The target is a maleylpyruvate isomerase family mycothiol-dependent enzyme from an Actinomycetes bacterium.

Target sequence: MPKLSDSEIWTLTARERTEFADFLALLTPEQWDSDSLCGAWRVRDVVAHCVQSCTDTTGKVLWGIVKAGGRPMVYFERSARKTGDKLSSEQLIASLRSVIDSERVFPQITPAMMLSDVLIHQQDVRRPLGLTRVIPTDRLECALDTEVTNKFVSGDGKHFKGFNLRATDIDWSYGEGPEVTGSAEALLMVIARRKSATRDLSGPGAAALSARLTGSG

Starting nanobody, numbered sequentially along its chain: QVQLVESGGGSVQAGGSLRLSCAASGYSLSTNANGWFRQAPGKEREGVAALIPILGETYYADSVKGRFTVSLDNAKNTVYLQMNSLKPEDTALYYCAAIRLTLSSGYMLGEYAYWGQGTQVTVSA

Backbone model:
Amino acid sequence: MPKLSDSEIWTLTARERTEFADFLALLTPEQWDSDSLCGAWRVRDVVAHCVQSCTDTTGKVLWGIVKAGGRPMVYFERSARKTGDKLSSEQLIASLRSVIDSERVFPQITPAMMLSDVLIHQQDVRRPLGLTRVIPTDRLECALDTEVTNKFVSGDGKHFKGFNLRATDIDWSYGEGPEVTGSAEALLMVIARRKSATRDLSGPGAAALSARLTGSG
Amino acid sequence: QVQLVESGGGSVQAGGSLRLSCAASGYSLSTNANGWFRQAPGKEREGVAALIPILGETYYADSVKGRFTVSLDNAKNTVYLQMNSLKPEDTALYYCAAIRLTLSSGYMLGEYAYWGQGTQVTVSA
């Protein structure tokens, strides 16, 4: 299977960030304050996080986690909300545009993880608003490959073991067992643990997978 | 398999010094981030110091700045916390932790925080 180079992944990431900024520029003030699929975050907070992922130093992040008692989720939720409260939507869009070409990563973070992060976060905004888009196949494949094997997200494959995940709109599949089908975007959002996306799955394995994911939290 | 073992705790009078050690196995302290934490009875765990060797950066809580120093011995794969001018309020169970960052589905998570069992420091007036 040919693998995208880091340079190619950064090109896709820049395109994804550009499209996200353009989409955000169309939102109303009410939409900016509405909830995203990321539990504790409004739309504005999701955008703040996407910018912080490019601009925050490793030292700031590590020290922030330490001050939060070694609780990374507490730190990140607070940090995104603080910036989301502080900046206007116009400032948040400008900040996102300023990082379109950023190739900065934290230690142990890959370019594919950065692409996957912003791609999923755009869907965290779009899904609750009902504002769909066509996502290019190369971005979807890169994100799916990255997230399905992500140690944290997939539990080293454990969360999806025993199922054959199969996209209906692109040539992508993963695993063995009873088939679970959906669009590539729906599969990605389920893999990313957005529980509401399980409603978009079909096939003989879908009910069992949905129960496994929603029962485990 | 990662193990972190703290040592060097004990009882000391106010104004005294102690040096805590955190020896790591199965994990290279020189290539990752390390933190020292403490927890006093009835209080939440708080961060005391952090060391990021690849960046050459150290950080300290305001309550310990100028009194505590963190350092790393690469040959022994051991991080130290030198505690000087100790006060009774420094009394706590001290932990070290090794922290990895990951970006996962819109969360930056330190899922791979490995913790030692802790070493007690008691500072009498």

All structures and binding outcomes here come from computation, not from experimental measurement.

## Design 1: I99F

The change I99F, in the nanobody's CDR3, leaves predicted binding about the same. The original isoleucine only grazes the target's L62 and V66, whereas the longer phenylalanine rests against target I65, V66 and G70, a nonpolar surface suited to an aromatic ring. Binder A50 also reaches target V66. However, binder N32 loses its hydrogen bond to target Q108, and binder M108 leaves target F106. The gains and losses may cancel, and the starting nanobody remains the baseline.

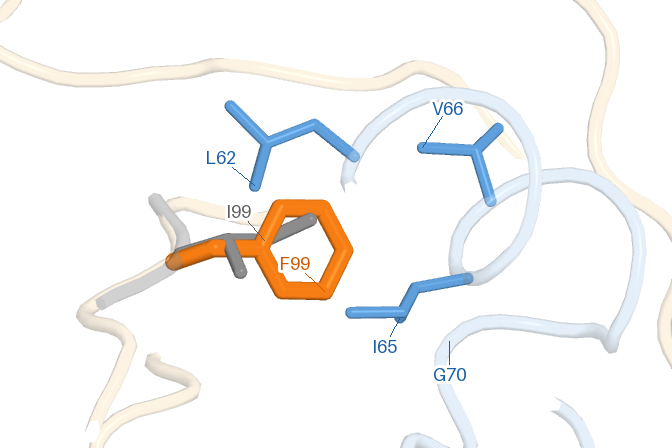
I99F beside target L62, I65, V66 and G70, with the old side chain in gray, the new one in orange and target residues in blue. Dashes in these pictures mark polar contacts in a single prediction; the description keeps to bonds found in a majority of the models.

## Design 2: M108V

With M108V, also in CDR3, the expected affinity is essentially unchanged. The flexible methionine lies against the target's aromatic F76 and F106. The shorter, branched valine sits by target V153 and R193 instead, while binder Y112 picks up target P72. One set of contacts seems to substitute for another, and the change is not kept.

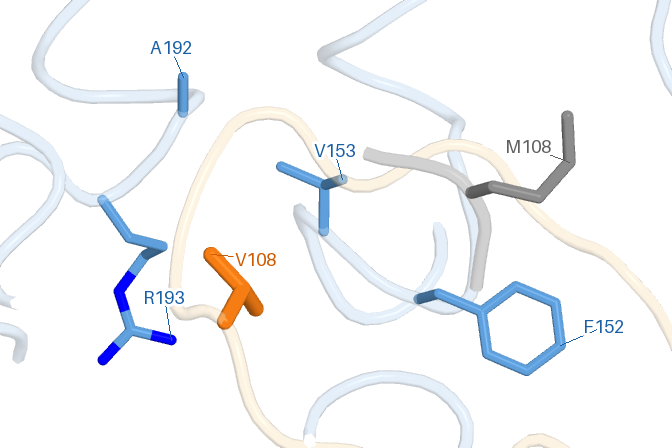
M108V near target V153 and R193, with the old binder superimposed on the new pose.

## Design 3: A33E, S104L, S105I

Combining A33E in CDR1 with S104L and S105I in CDR3 is predicted to impair binding. Glutamate at 33 keeps alanine's contact with target L62, but leucine at 104 gives up target F152 and only brushes D117. Binder S105 hydrogen-bonds to target E147, touches A192 and bonds through its backbone to R194. Isoleucine replaces all this with a nonpolar contact against the target's acidic D117.

Nearby, binder L103 loses target I109, M114 and D117. The bulkier residues probably unseat this part of the loop, although no single change can be blamed. The baseline stays as it is.

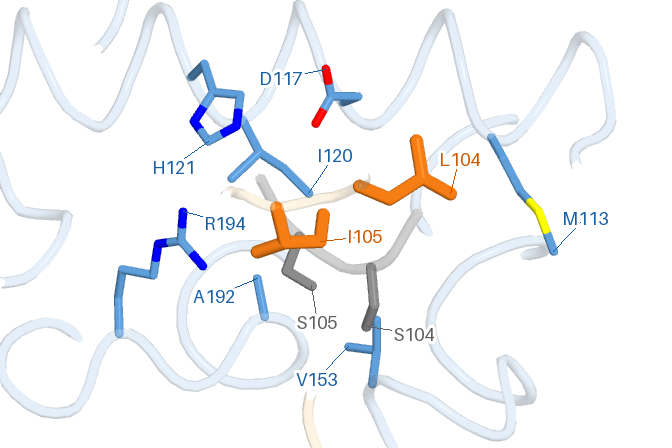
S105I and S104L amid target M113, D117, A192 and R194.

## Design 4: Y59W

Y59W, in CDR2, comes out level with the baseline in the prediction. Tyrosine covers target G59 and W63, while the larger tryptophan keeps W63 and extends along the same helix to V66 and K67. The pose shifts, bringing binder A50, I52 and I99 into new contacts with that helix. In exchange, binder N32 loses target Q108, binder L55 loses target T58, and binder S105 loses target A192. The larger ring appears to redistribute contact without a net benefit, so tyrosine stays.

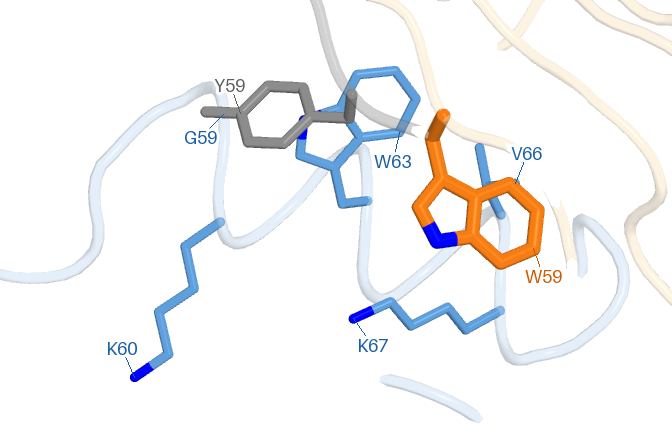
Y59W alongside target G59, W63, V66 and K67.

## Design 5: N32R, L109R, Y112G

The design carrying N32R in CDR1 with L109R and Y112G in CDR3 is a better predicted binder. Yet each changed residue gives something up. Arginine at 32 loses asparagine's hydrogen bond to target Q108, and glycine at 112 loses tyrosine's contact with target K151. Arginine at 109 keeps target F152 but not M73.

The gains lie elsewhere: binder S104 forms a hydrogen bond to target E147, and binder M108 reaches target I109. CDR3 may be settling more favorably, but the contacts do not reveal which change is responsible. All three enter the baseline.

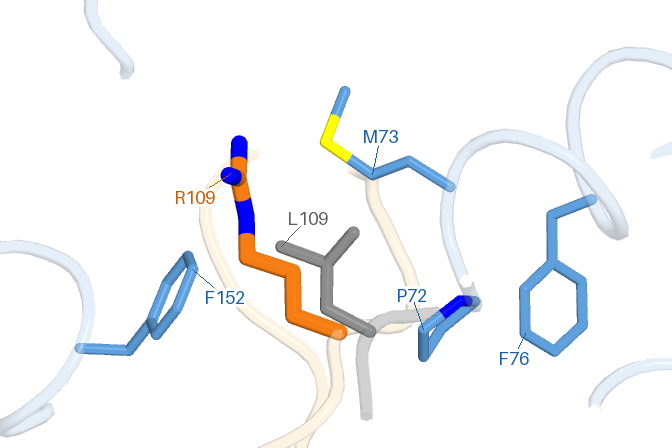
L109R with target P72, M73, F76 and F152.

## Design 6: S105G

On its own, S105G in CDR3 is expected to enhance affinity. In the baseline, this serine bonds to target E147 and R194 through its backbone, and glycine preserves those bonds. The contact with target A192 disappears, as does a backbone hydrogen bond from binder L103 to target N150.

These losses do not explain the improvement. Glycine can adopt backbone angles that strain other residues, so it may ease a tight turn, an inference consistent with the setback in the design containing S105I. G105 is carried forward.

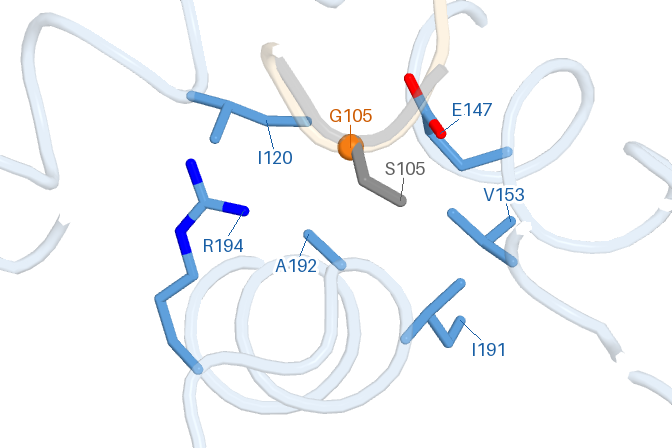
S105G near target E147, A192 and R194.

## Design 7: T102G, L103Y, Y107D, M108L

Together, the CDR3 changes T102G, L103Y, Y107D and M108L come out behind in the prediction. Binder L103 normally nestles among target I109, M113, M114 and D117, but tyrosine makes only glancing contact. Aspartate at 107 gains a backbone hydrogen bond with target A192 while surrendering the aromatic ring's contacts with target C38, W41 and M73. Glycine at 102 loses target F152, and leucine at 108 only skims target M73 and F76.

The pose shifts as well. The loss of so much nonpolar contact plausibly accounts for the result, though the four changes cannot be separated here. This set is discarded.

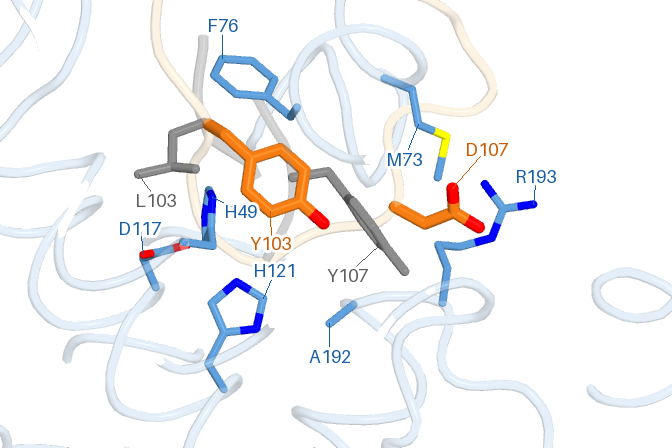
L103Y and Y107D among target M73, F76, D117 and A192.

## Design 8: G110S

Predicted affinity holds roughly steady with G110S in CDR3. Glycine sits at the fringe of target P72 and F152, and serine's small side chain makes firmer contact with P72. Meanwhile, binder S104 gains target V153 but loses a hydrogen bond to target N150. There seems to be room for serine but little to gain from it, and the baseline keeps glycine.

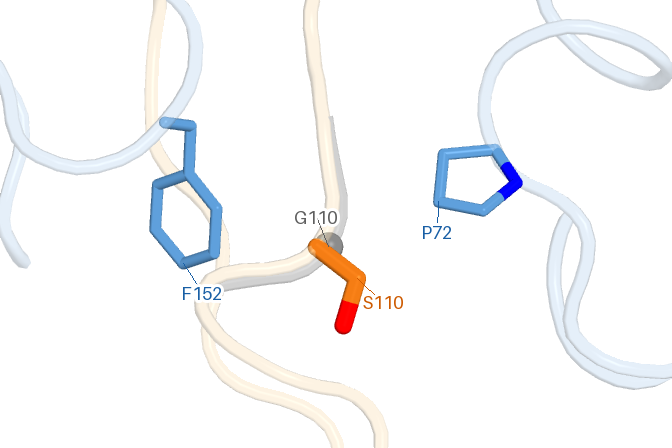
G110S next to target P72 and F152.

## Design 9: I54F, L101I, T102G, M108L

I54F in CDR2, joined by L101I, T102G and M108L in CDR3, is predicted to improve binding. Isoleucine at 101 keeps target L62 and trades I65 and P72 for V61 and F106. Leucine at 108 retains target F76 and F106 and exchanges I109 for H49. Both aliphatic side chains thus meet target F106, in largely hydrophobic surroundings that suit them.

Phenylalanine at 54 adds only faint contact with target T58, L62 and P107, while glycine at 102 and binder R109 both loosen their hold on target F152. Binder I99 gains target I65, and binder L103 recovers its backbone bond to target N150.

No change is isolated, and all four join the baseline. T102G and M108L also appear in design 7, which suggests that its trouble comes from L103Y, Y107D or that particular combination.

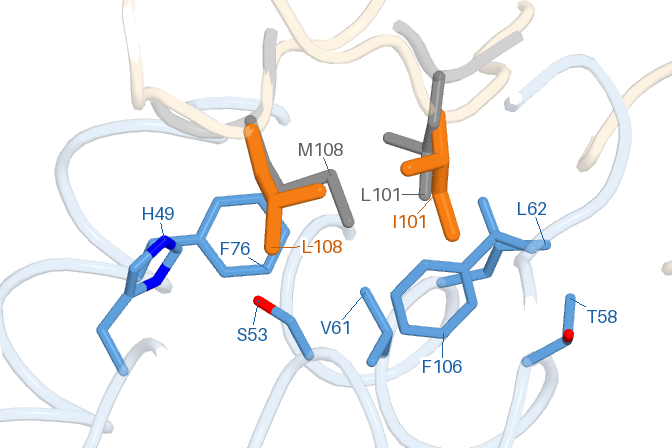
L101I and M108L with target H49, V61, L62, F76 and F106.

## Design 10: L103K

The single CDR3 change L103K makes a poorer predicted binder. Leucine fits against target I109, M113, M114 and D117, with its backbone bonded to N150. Lysine loses all of this and merely brushes target Q108 and F152. Although target D117 might look like a partner for a positive charge, no salt bridge forms. The patch appears to prefer a compact hydrophobic side chain, and leucine is retained.

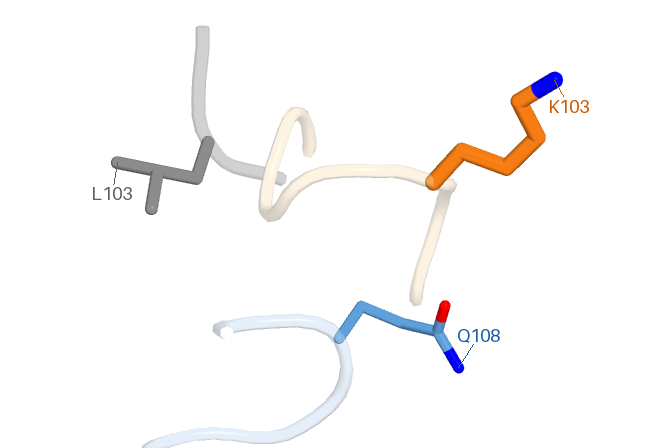
L103K near target Q108, with the old binder overlaid on the new pose.

## Design 11: L103K, S104F, R109V

When L103K is combined with S104F and R109V, the design falls far behind in the prediction. Lysine again leaves leucine's patch, this time for target F152. Phenylalanine at 104 loses serine's contact with F152 and scarcely reaches target F106 and I109. Valine at 109 has no stable partner, where arginine had light contacts.

The pose shifts, binder R100 loses its hydrogen bond to target Q108, and binder I101 separates from target V61 and F106. The drop exceeds that of L103K alone, so the added pair seems to compound the disruption. The baseline is unchanged.

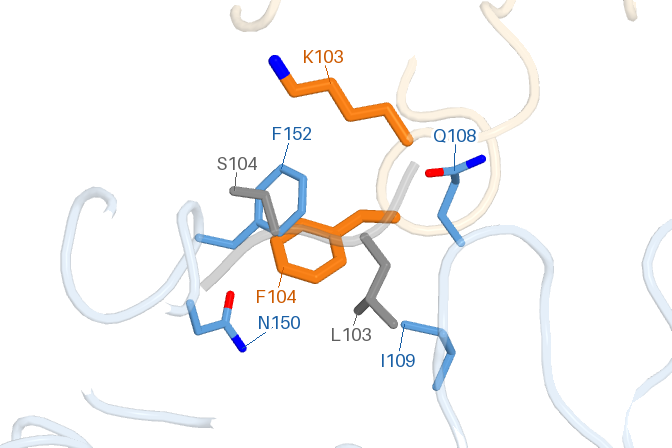
L103K and S104F near target I109, N150 and F152, with the old binder aligned to the new pose.

## Design 12: L103K, S104F, G110L

Grouping L103K and S104F with G110L is expected to reduce affinity. Here lysine keeps target I109 and M113, but loses M114, D117 and the backbone bond to N150. Phenylalanine at 104 lies against target F152 and V153, and leucine at 110 meets target P72 more fully than glycine does.

These look like reasonable hydrophobic pairings, yet binder I99 loses target I65, binder I101 loses target V61, and binder R100 loses its bond to target Q108. The added contacts apparently cannot make up for a less well seated loop, and none of the changes is kept.

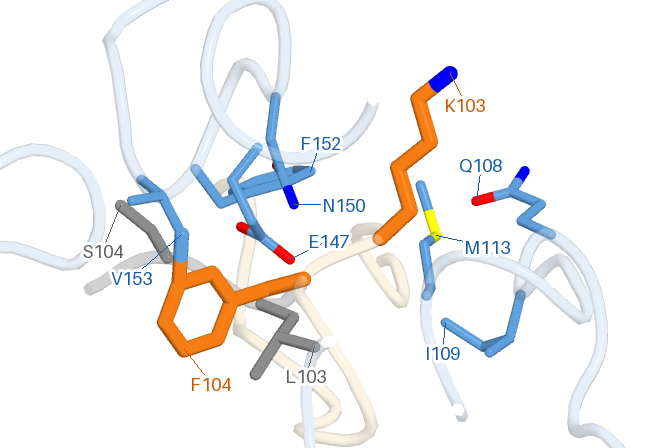
L103K and S104F with target I109, M113, F152 and V153, the old binder superimposed on the new pose.

## Design 13: L103W, S104N, R109V, G110F

A CDR3 bearing L103W, S104N, R109V and G110F gives a poorer predicted binder. Tryptophan at 103 preserves target I109, M113 and D117, but not M114 or the backbone bond to N150. Asparagine at 104 keeps target F152, valine at 109 also settles against it, and phenylalanine at 110 spreads over target I65, G70 and P72.

Elsewhere, binder I99 loses target I65, binder I101 loses target V61, and binder G105 loses its backbone bond to target E147. The large rings may displace the loop, though their individual effects are unknown. The baseline stands.

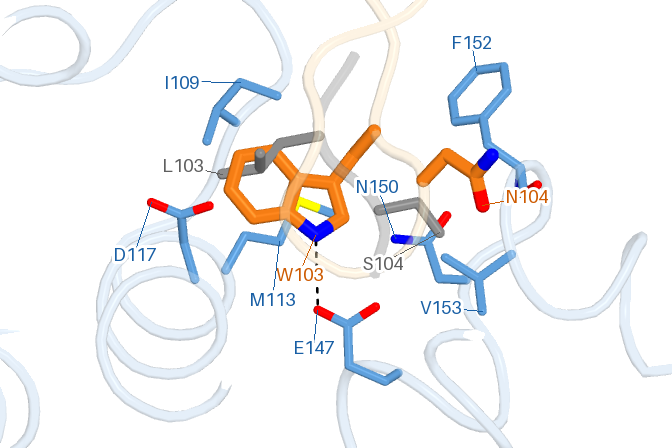
L103W and S104N beside target I109, M113, D117 and F152.

## Design 14: G106N

G106N, in CDR3, is predicted to impair binding. Glycine bonds through its backbone to target H121. Asparagine instead forms hydrogen bonds with the backbone of target A192 and with R194, and leans on R193. Its neighbors suffer: binder L103 and G105 lose their backbone bonds to target N150 and E147, respectively, and binder Y107 loses target C38. Accommodating the side chain probably distorts the turn at a cost greater than its new bonds repay, so glycine stays.

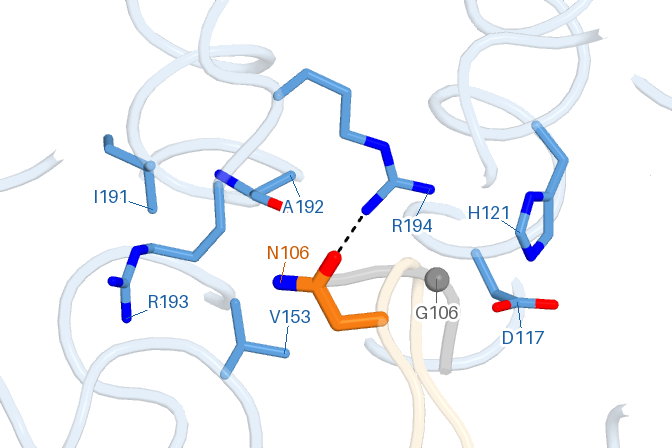
G106N among target H121, A192, R193 and R194.

## The resulting nanobody

Design 9 is the best overall, carrying N32R, I54F, L101I, T102G, S105G, M108L, L109R and Y112G. It is a far better predicted binder than the starting nanobody, although its modelled interface is only moderately confident.

Final sequence: QVQLVESGGGSVQAGGSLRLSCAASGYSLSTRANGWFRQAPGKEREGVAALIPFLGETYYADSVKGRFTVSLDNAKNTVYLQMNSLKPEDTALYYCAAIRIGLSGGYLRGEGAYWGQGTQVTVSA

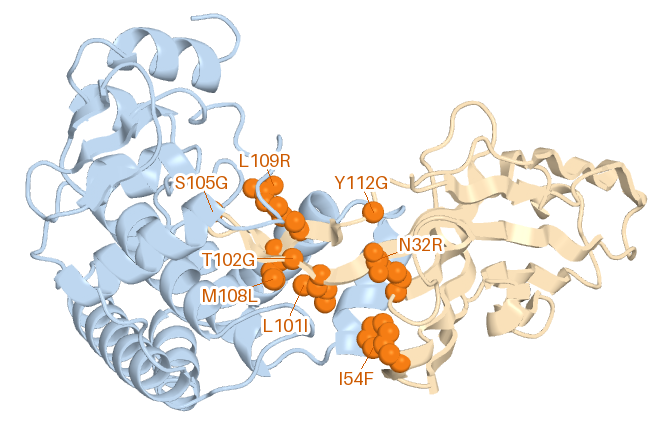
The whole final complex, with the target in pale blue, the binder in pale orange and side chains that differ from the start as orange spheres.

## What this target wants from a binder

The predictions favor a CDR3 that combines moderately sized hydrophobic side chains with a glycine turn. Binder L103 fits target I109, M113, M114 and D117, and every design replacing it falls behind, although only lysine is tested alone. Binder G105 and G106 present their backbones to target E147, R194 and H121, and single changes support glycine at both positions. In the best model, binder I101 meets target V61, L62 and F106, binder L108 meets target H49, F76 and F106, and the ring of binder Y107 meets target C38, M73 and R194. Binder R100 adds a hydrogen bond to target Q108.

A second, mostly nonpolar surface spans target T58 to G70, engaged by binder A33, F37, A50, I52, L55, Y59, I99 and W115. Beside it, binder E44 forms a salt bridge with target R71. Most of these positions are untested, and larger rings at 59 and 99 bring no predicted gain.

The predictions argue against lysine at 103 and added side chains at 105 or 106, and, less directly, against large rings at 103 or bulk at 104. They favor keeping the loop's backbone hydrogen bonds and hydrophobic fit over adding contacts that dislodge them.